# Editing a helical minibinder against ribosomal protein uS5

An arginine, the middle one of three neighbours running along a strand, marks this site on uS5, a protein of the bacterial small ribosomal subunit. Around it lie further basic side chains and a patch of hydrophobic ones.

Target sequence: MARPRGQRSNNRERDRPDFDQKVLDIRRTARVVKGGRRFTFRASVVIGNRSGRVGFGMGKGADVSSAIEKAVNQAKKHMCDIPLTKHKSIPHEVYAKTGAARVVLKPAREGRGMMAGGPVRVVADLAGIKNLTGKILSRTPNKLNNARAVIDALRMLKSNV

Starting binder, 83 residues in three helices: DDEDDRFVRELIRYLQRLLRRAARSGRDRFAIEWAREIFRSLQRNAREGDDDGDEAMTRAEARRLYRAFQRLLRRFRRRRRRQ

Structure prediction before any mutation:
């Protein structure tokens, strides 16, 4: 009998494809408690398999690792499947609004590359999109809503094909 | 203070674990590139400042993180060459 690996019952997680992850934002929130200020951490992450599956999540925790783990777990619960074209783009133009964030994603021909920055680039990269034109149309600095808007736009693609 | 130092230490600890996990798959170059991308994201956030009342890291913390991250990468590359 093989020795237990510290009773890590992560077999369900090992049955899933490995996801790459990128941290969009790590922030701290100060709160007043007995004895002074305490920090909690908020993490926002994007995870994806670079082959058409991508998710966004956020989490809070007493330390950075806990916040990131919670964010990853949330992202896993709400994965988006994208119908990538042959040239690693999207099949059609989409628009989405989430809160004050507004985003447009447009297909791009092979060789055009990623004509997008910020949250659009991060989400598209982990989704496996190589050719895309994308833009945050709103001026809001809220990275969470911007990332959610990108995910919402991707969900509008013909994922039923 | 100790809580501010903890923020940088926790970030470095996270990046170190990320590098170690990727190293078990034999993907050292990709692991380094991946860690650099996370680091650049954190540095951009420090420069852009706070937008929702949550505190981003300060410029002093960002500089400390940069130095600590460079030391981490150097030690990581040295250890992999020995093995």
């Amino acid at each position: 009998m093989a020795r237990p690996r510290g009773q890590r019952s992560n077999n369900r997680e090992r049955d899933r494809p490995d996801f790459d992850q990128k941290v969009l934002d790590i922030r701290r929130t100060a709160r007043v408690v007995k004895g002074g200020r305490r920090f909690t951490f908020r993490a926002s992450v994007v995870i994806g398999n670079r082959s058409g599956r991508v998710g966004f999540g956020m989490g809070k925790g007493a330390d950075v690792s806990s916040a990131i783990e919670k964010a990853v777990n949330q992202a896993k619960k709400h994965m988006c499947d994208i119908p990538l074209t042959k040239h690693k783009s999207i099949p059609h133009e989409v628009y989405a609004k989430t809160g004050a964030a507004r985003v447009v994603l447009k297909p791009a021909r092979e060789g055009r590359g990623m004509m997008a920055g910020g949250p659009v680039r991060v989400v598209a990269d982990l989704a496996g999109i190589k050719n895309l034109t994308g833009k945050i149309l709103s001026r809001t600095p809220n990275k969470l809503n911007n990332a959610r808007a990108v995910i919402d736009a991707l969900r509008m693609l013909k994922s039923n094909v | 203070d100790d809580e501010d130092d903890r923020f940088v230490r926790e970030l470095i600890r996270y990046l170190q674990r990320l590098l170690r996990r990727a190293a078990r798959s034999g993907r050292d170059r990709f692991a380094i590139e991946w860690a650099r991308e996370i680091f650049r994201s954190l540095q951009r956030n420090a420069r852009e400042g706070d937008d929702d009342g949550d505190e981003a890291m300060t410029r002093a913390e960002a500089r400390r993180l940069y130095r600590a991250f460079q030391r981490l990468l150097r030690r990581f590359r040295r250890r992999r060459r020995r093995q």

All structures and binding outcomes here are computed, and none has been measured. Each variant is compared with the parent sequence, the best design up to that point. Edited residues belong to the binder, and the residues they touch belong to the target.

## Glycine in place of Asp52

Asp52 sits in a binder loop with no lasting target contact. Does this variant bind at least as well as the parent sequence?

Prediction: Yes, it matches it. Glycine makes no lasting contact either, so little seems to be at stake in this parent. The edit is not kept.

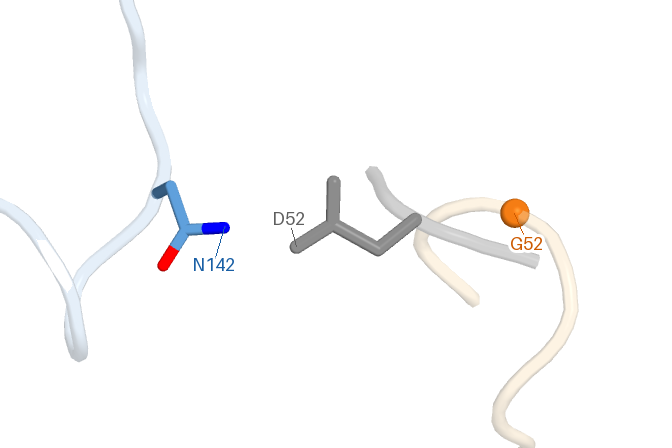
Glycine in place of Asp52 near target Asn142, with the old side chain gray, the new residue orange and the target blue. These views use one predicted model apiece and draw its polar contacts as dashes; the text counts only contacts that most of the models share.

## Aspartate in place of Glu61

Glu61, on the third helix, forms a salt bridge with target Arg28. Does the edit enhance binding?

Prediction: No, it diminishes it. The binder can no longer be placed reliably. Aspartate keeps the charge but is one carbon shorter, so reach probably matters. Glu61 stays.

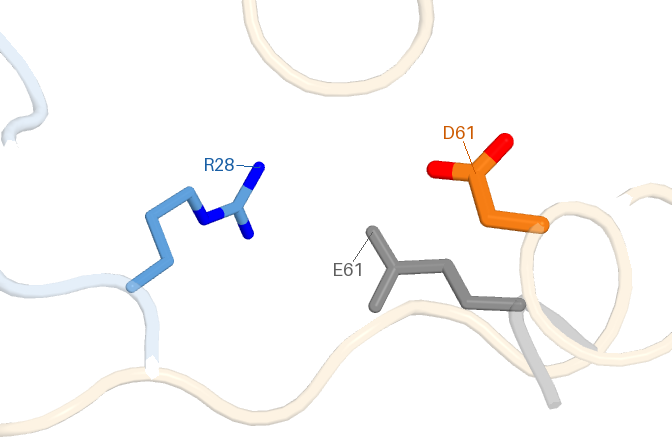
Aspartate in place of Glu61, with target Arg28.

## Leucine in place of Glu10 and valine in place of Glu55

Glu10, on the first helix, rests against target Val64 near the like-charged Asp63. Loop residue Glu55 pairs its backbone with that of target Arg28. What is the binding outcome?

Prediction: No meaningful shift. The binder repositions, with Leu10 grazing target Ala62. Val55 keeps the backbone pairing, which needs no particular side chain, and meets target Ala30 and Phe39. Gains and losses may cancel, and neither edit is kept.

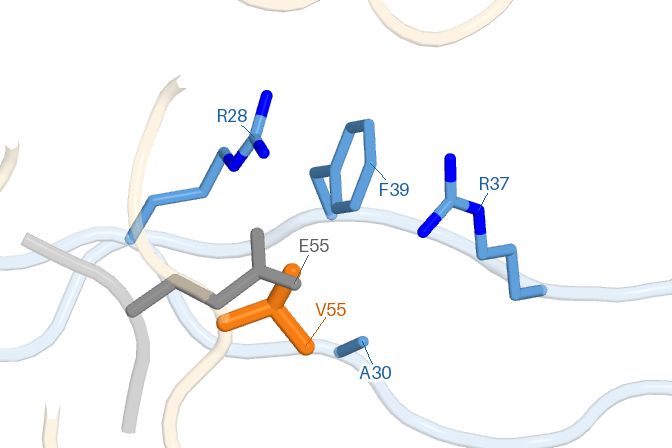
Valine in place of Glu55, with target Arg28, Ala30, Arg37 and Phe39.

## Glutamine in place of Leu11, glycine in place of Asp50 and glutamine in place of Glu55

Leu11, on the first helix, lies against target Ile26 and Val64. In the loop, Asp50 brushes target Arg27 and Glu55 pairs with Arg28. Does binding get worse or better?

Prediction: Worse, most likely. No dependable binding position emerges. A polar group on a hydrophobic patch could be responsible, as could removing two acids beside arginines. All three edits are dropped.

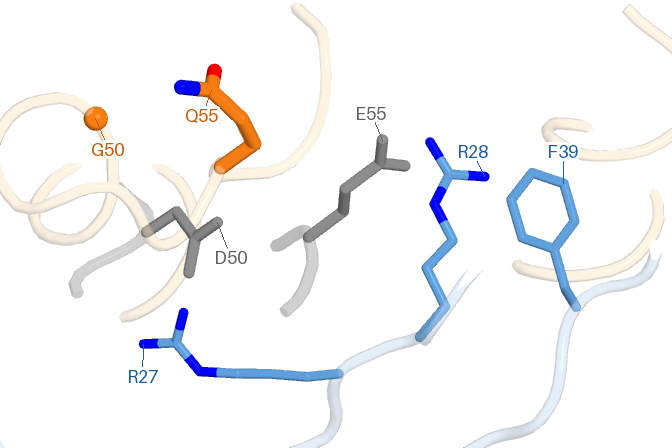
Glutamine in place of Glu55 and glycine in place of Asp50, laid onto the parent's pose, with target Arg27, Arg28 and Phe39.

## Tyrosine in place of Trp34

Trp34, on the second helix, covers target Asp20, Gln21, Lys22 and Leu126 and hydrogen-bonds to the Gln21 backbone. Is binding tighter or looser after the edit?

Prediction: Tighter. Tyr34 hydrogen-bonds to Gln21 and lies against it and Lys22, while binder Phe7, Glu10 and Tyr14 gain contacts. The smaller ring may let both helices settle better. This variant becomes the parent sequence.

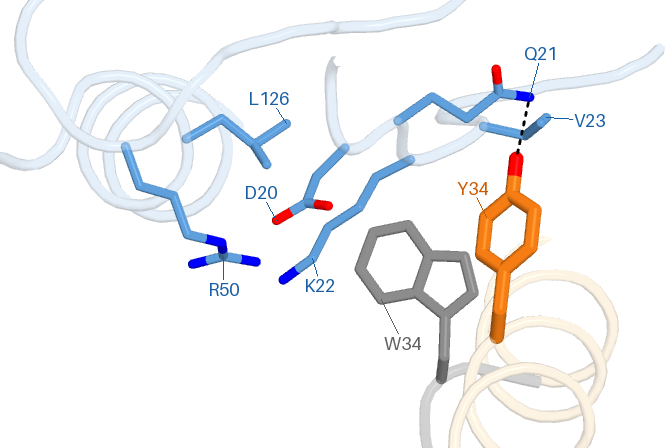
Tyrosine in place of Trp34, with target Asp20, Gln21, Lys22, Val23, Arg50 and Leu126.

## Serine in place of Asn45 and glutamate in place of Asp54

Asn45, on the second helix, hydrogen-bonds to target Asp25 and Lys143. Loop residue Asp54 touches target Arg27, hydrogen-bonds to Thr29 and forms a salt bridge with Arg42. Does this variant at least equal the parent sequence?

Prediction: No, it falls short. Ser45 reaches only Asp25, and Glu54 keeps the salt bridge but loses Thr29. Either change in length could spoil the fit, and neither is kept.

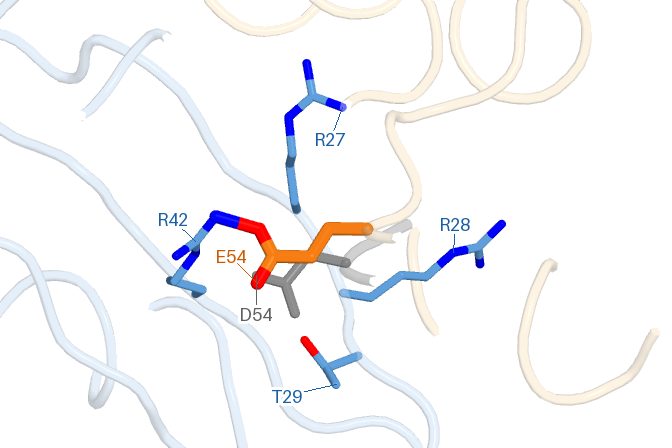
Glutamate in place of Asp54, with target Arg27, Arg28, Thr29 and Arg42.

## Glutamate in place of Asp54, proline in place of Glu55 and glutamine in place of Glu61

Asp54 engages target Arg27, Thr29 and Arg42. Glu55 pairs with the Arg28 backbone and here forms salt bridges with Arg28 and Arg37, while Glu61 also bridges to Arg28. Is binding enhanced?

Prediction: No, it is diminished. The binder shifts, Glu54 only skims target Ala30, and the other two lose steady contact. Proline lacks a backbone NH and glutamine lacks charge, so several anchors probably fail together. The parent sequence stands.

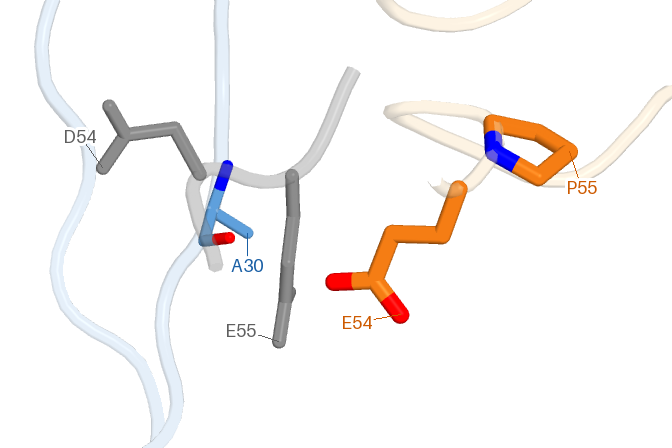
Glutamate in place of Asp54 and proline in place of Glu55, with the old binder laid onto the new pose and target Ala30 shown.

## Asparagine in place of Asp52

In the current parent sequence, Asp52 hydrogen-bonds to target Asn142. What happens to binding?

Prediction: A reduction. Asn52 merely brushes target Arg42, and binder Asn45 and Glu48 lose their bonds to target Lys143. Unlike in the starting design, Asp52 has a partner here, which may explain why replacing it now has a cost. It stays.

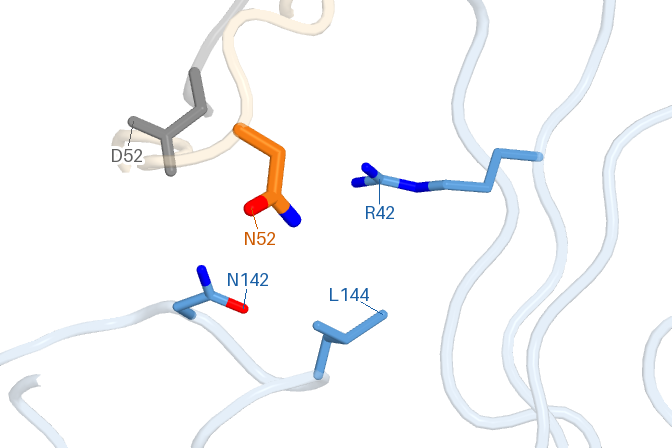
Asparagine in place of Asp52, with target Arg42, Asn142 and Leu144.

## Glutamine in place of Glu37

Glu37, on the second helix, forms a salt bridge with target Lys22. Does the edit make binding worse or better?

Prediction: Better, most likely. Gln37 lies along Lys22 and hydrogen-bonds to the target's Val23 backbone. An amide can donate a hydrogen bond where a carboxylate cannot, which may be worth more than an exposed salt bridge. The edit is carried forward.

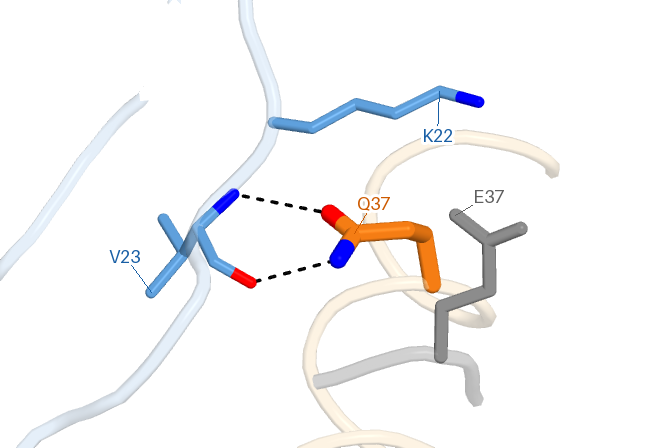
Glutamine in place of Glu37, with target Lys22 and Val23.

## Leucine in place of Phe7 and glutamate in place of Asn45

Phe7, on the first helix, nestles among target Ile26, Arg27, Arg28 and Phe41. Asn45 now hydrogen-bonds to target Asp25 and the Leu24 backbone. Tighter or looser?

Prediction: Much looser. Leu7 reaches only Arg28 and Phe41, and Glu45 trades its hydrogen bonds for a salt bridge with target Lys143. Binder Gln37 also loses its backbone bond. Reduced packing and an acid near Asp25 are both plausible causes. Neither edit is kept.

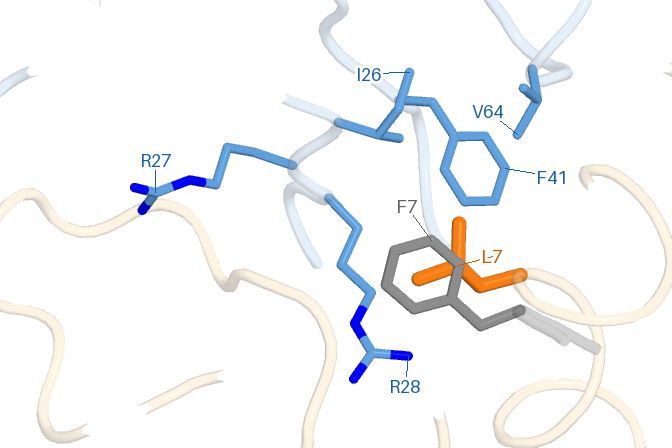
Leucine in place of Phe7, with target Ile26, Arg27, Arg28, Phe41 and Val64.

## Valine in place of Arg6 and glutamine in place of Leu42

Arg6, on the first helix, leans on target Phe41 and hydrogen-bonds to the Ala62 backbone. Leu42, on the second, contacts target Ile26. Does this variant hold its own against the parent sequence?

Prediction: Yes, and it surpasses it. Val6 scarcely meets Phe41, while Gln42 keeps the Ile26 contact and adds a hydrogen bond to its backbone. That bond may help, as may removing a positive charge near a basic surface. Both edits are carried forward.

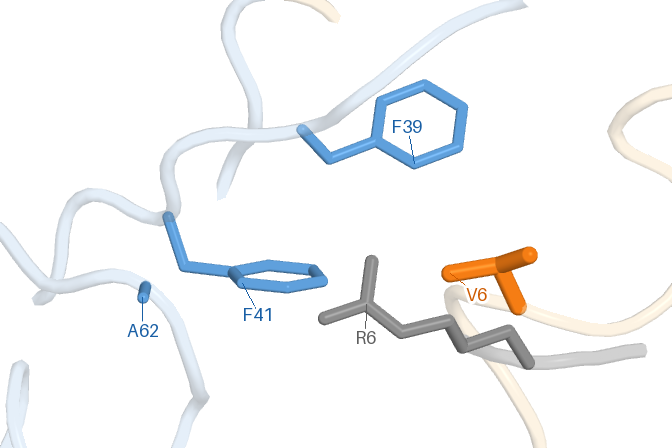
Valine in place of Arg6, with target Phe39, Phe41 and Ala62.

## Alanine in place of Glu33

Glu33, on the second helix, has no regular partner on the target. Does the edit enhance binding?

Prediction: No, binding is essentially unaltered. Alanine also stays clear of the target and suits a helix, so it probably disturbs little. Glu33 is retained.

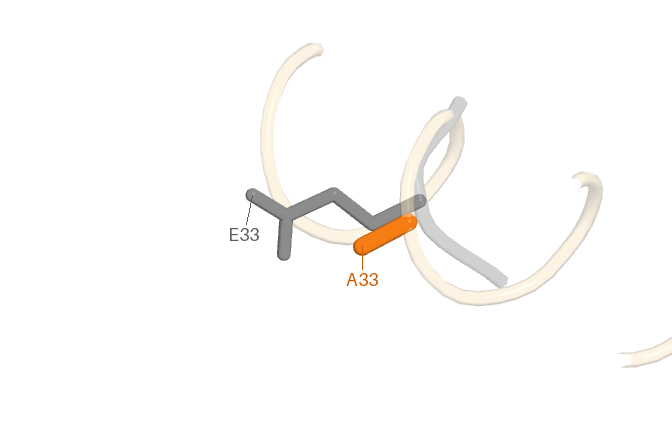
Alanine in place of Glu33, with no target residue close enough to draw.

## Valine in place of Leu11, valine in place of Ser41 and proline in place of Asp51

Leu11 now only grazes target Ile26 and Val64. Ser41, on the second helix, hydrogen-bonds to the target's Leu24 backbone. Loop residue Asp51 forms salt bridges with target Arg27 and Arg42 but sits near the like-charged Asp25. What is the binding outcome?

Prediction: An improvement. Val11 brushes Val64, Val41 rests on Leu24, and Pro51 makes no steady contact. The loop rearranges its contacts, with binder Asp50 bridging to target Arg27. New hydrophobic packing, less repulsion or a stiffer loop could each contribute. All three edits enter the parent sequence.

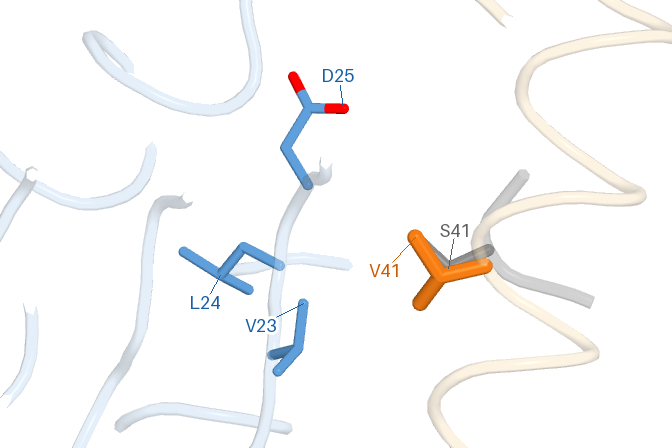
Valine in place of Ser41, with target Val23, Leu24 and Asp25.

## Glutamate in place of Asp54

Asp54 now hydrogen-bonds through its backbone to target Arg28 and forms a salt bridge with Arg37. Does binding get worse or better?

Prediction: Far worse, most likely. The model finds no reliable placement for the binder. The charge is unchanged, so the extra carbon probably does not fit this loop's geometry. Asp54 stays.

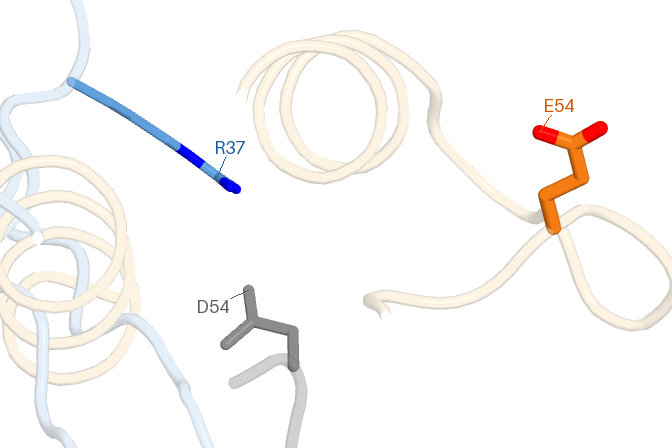
Glutamate in place of Asp54, laid onto the parent's pose, with target Arg37.

## Methionine in place of Ile38, glutamine in place of Asp54 and glutamine in place of Glu61

Ile38, on the second helix, sits against target Val23. Asp54 and Glu61 form salt bridges with target Arg37 and Arg28, respectively. Is binding tighter or looser?

Prediction: Much looser. Met38 still meets Val23, but Gln54 lies against target Arg27 and Arg42, Gln61 hardly reaches Arg28, and binder Gln42 loses Ile26. Losing two salt bridges is a likely cause, though the edits cannot be separated. None is kept.

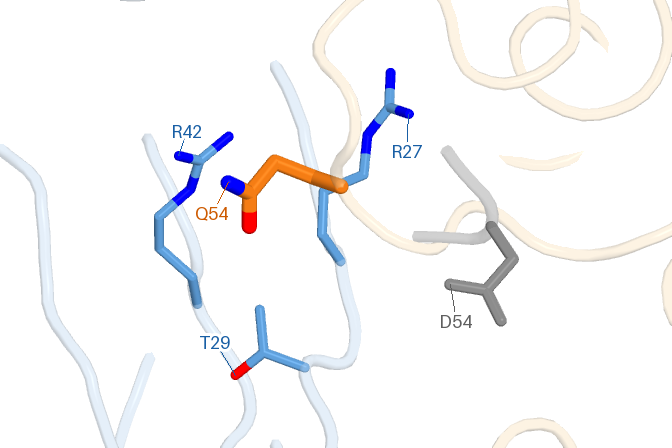
Glutamine in place of Asp54, with the old binder laid onto the new pose and target Arg27, Thr29 and Arg42 shown.

## What does this target want from a binder?

The best design carries Val6, Val11, Tyr34, Gln37, Val41, Gln42 and Pro51. It is predicted to bind far better than the start, with a confidently modelled interface.

Final sequence: DDEDDVFVREVIRYLQRLLRRAARSGRDRFAIEYARQIFRVQQRNAREGDPDGDEAMTRAEARRLYRAFQRLLRRFRRRRRRQ

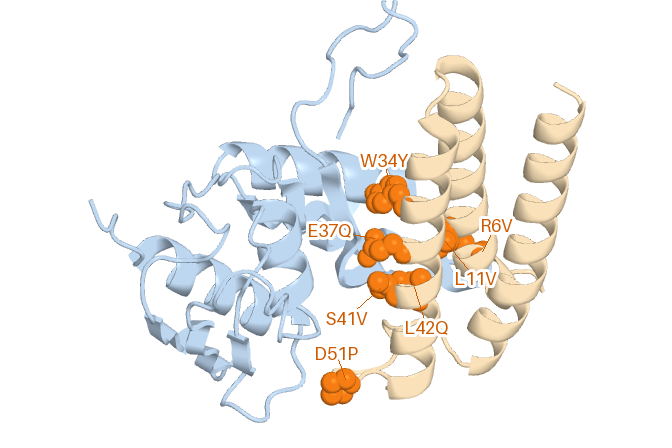
The final complex, with the target pale blue, the binder pale orange and side chains that differ from the start as orange spheres.

The predictions favor a second helix that follows the target strand from Gln21 to Ile26. Tyrosine at binder position 34 and glutamine at 37 each help as single edits. Gln42 bonds to the strand's backbone and Val41 packs against it, though both arrive alongside other edits. Asn45 links target Asp25 and Lys143. On the first helix, Phe7 and Tyr14 provide aromatic cover for target Ile26, Phe41, Val64 and Ile68.

Facing the target's arginines, the predictions favor acids of the right length, aspartate at binder position 54 and glutamate at 61, with a backbone at 55 free to pair with target Arg28. They disfavor lengthening Asp54 or shortening Glu61 and, on the weaker evidence of combined edits, neutralizing those acids, shrinking Phe7, replacing Asn45 or putting proline at 55.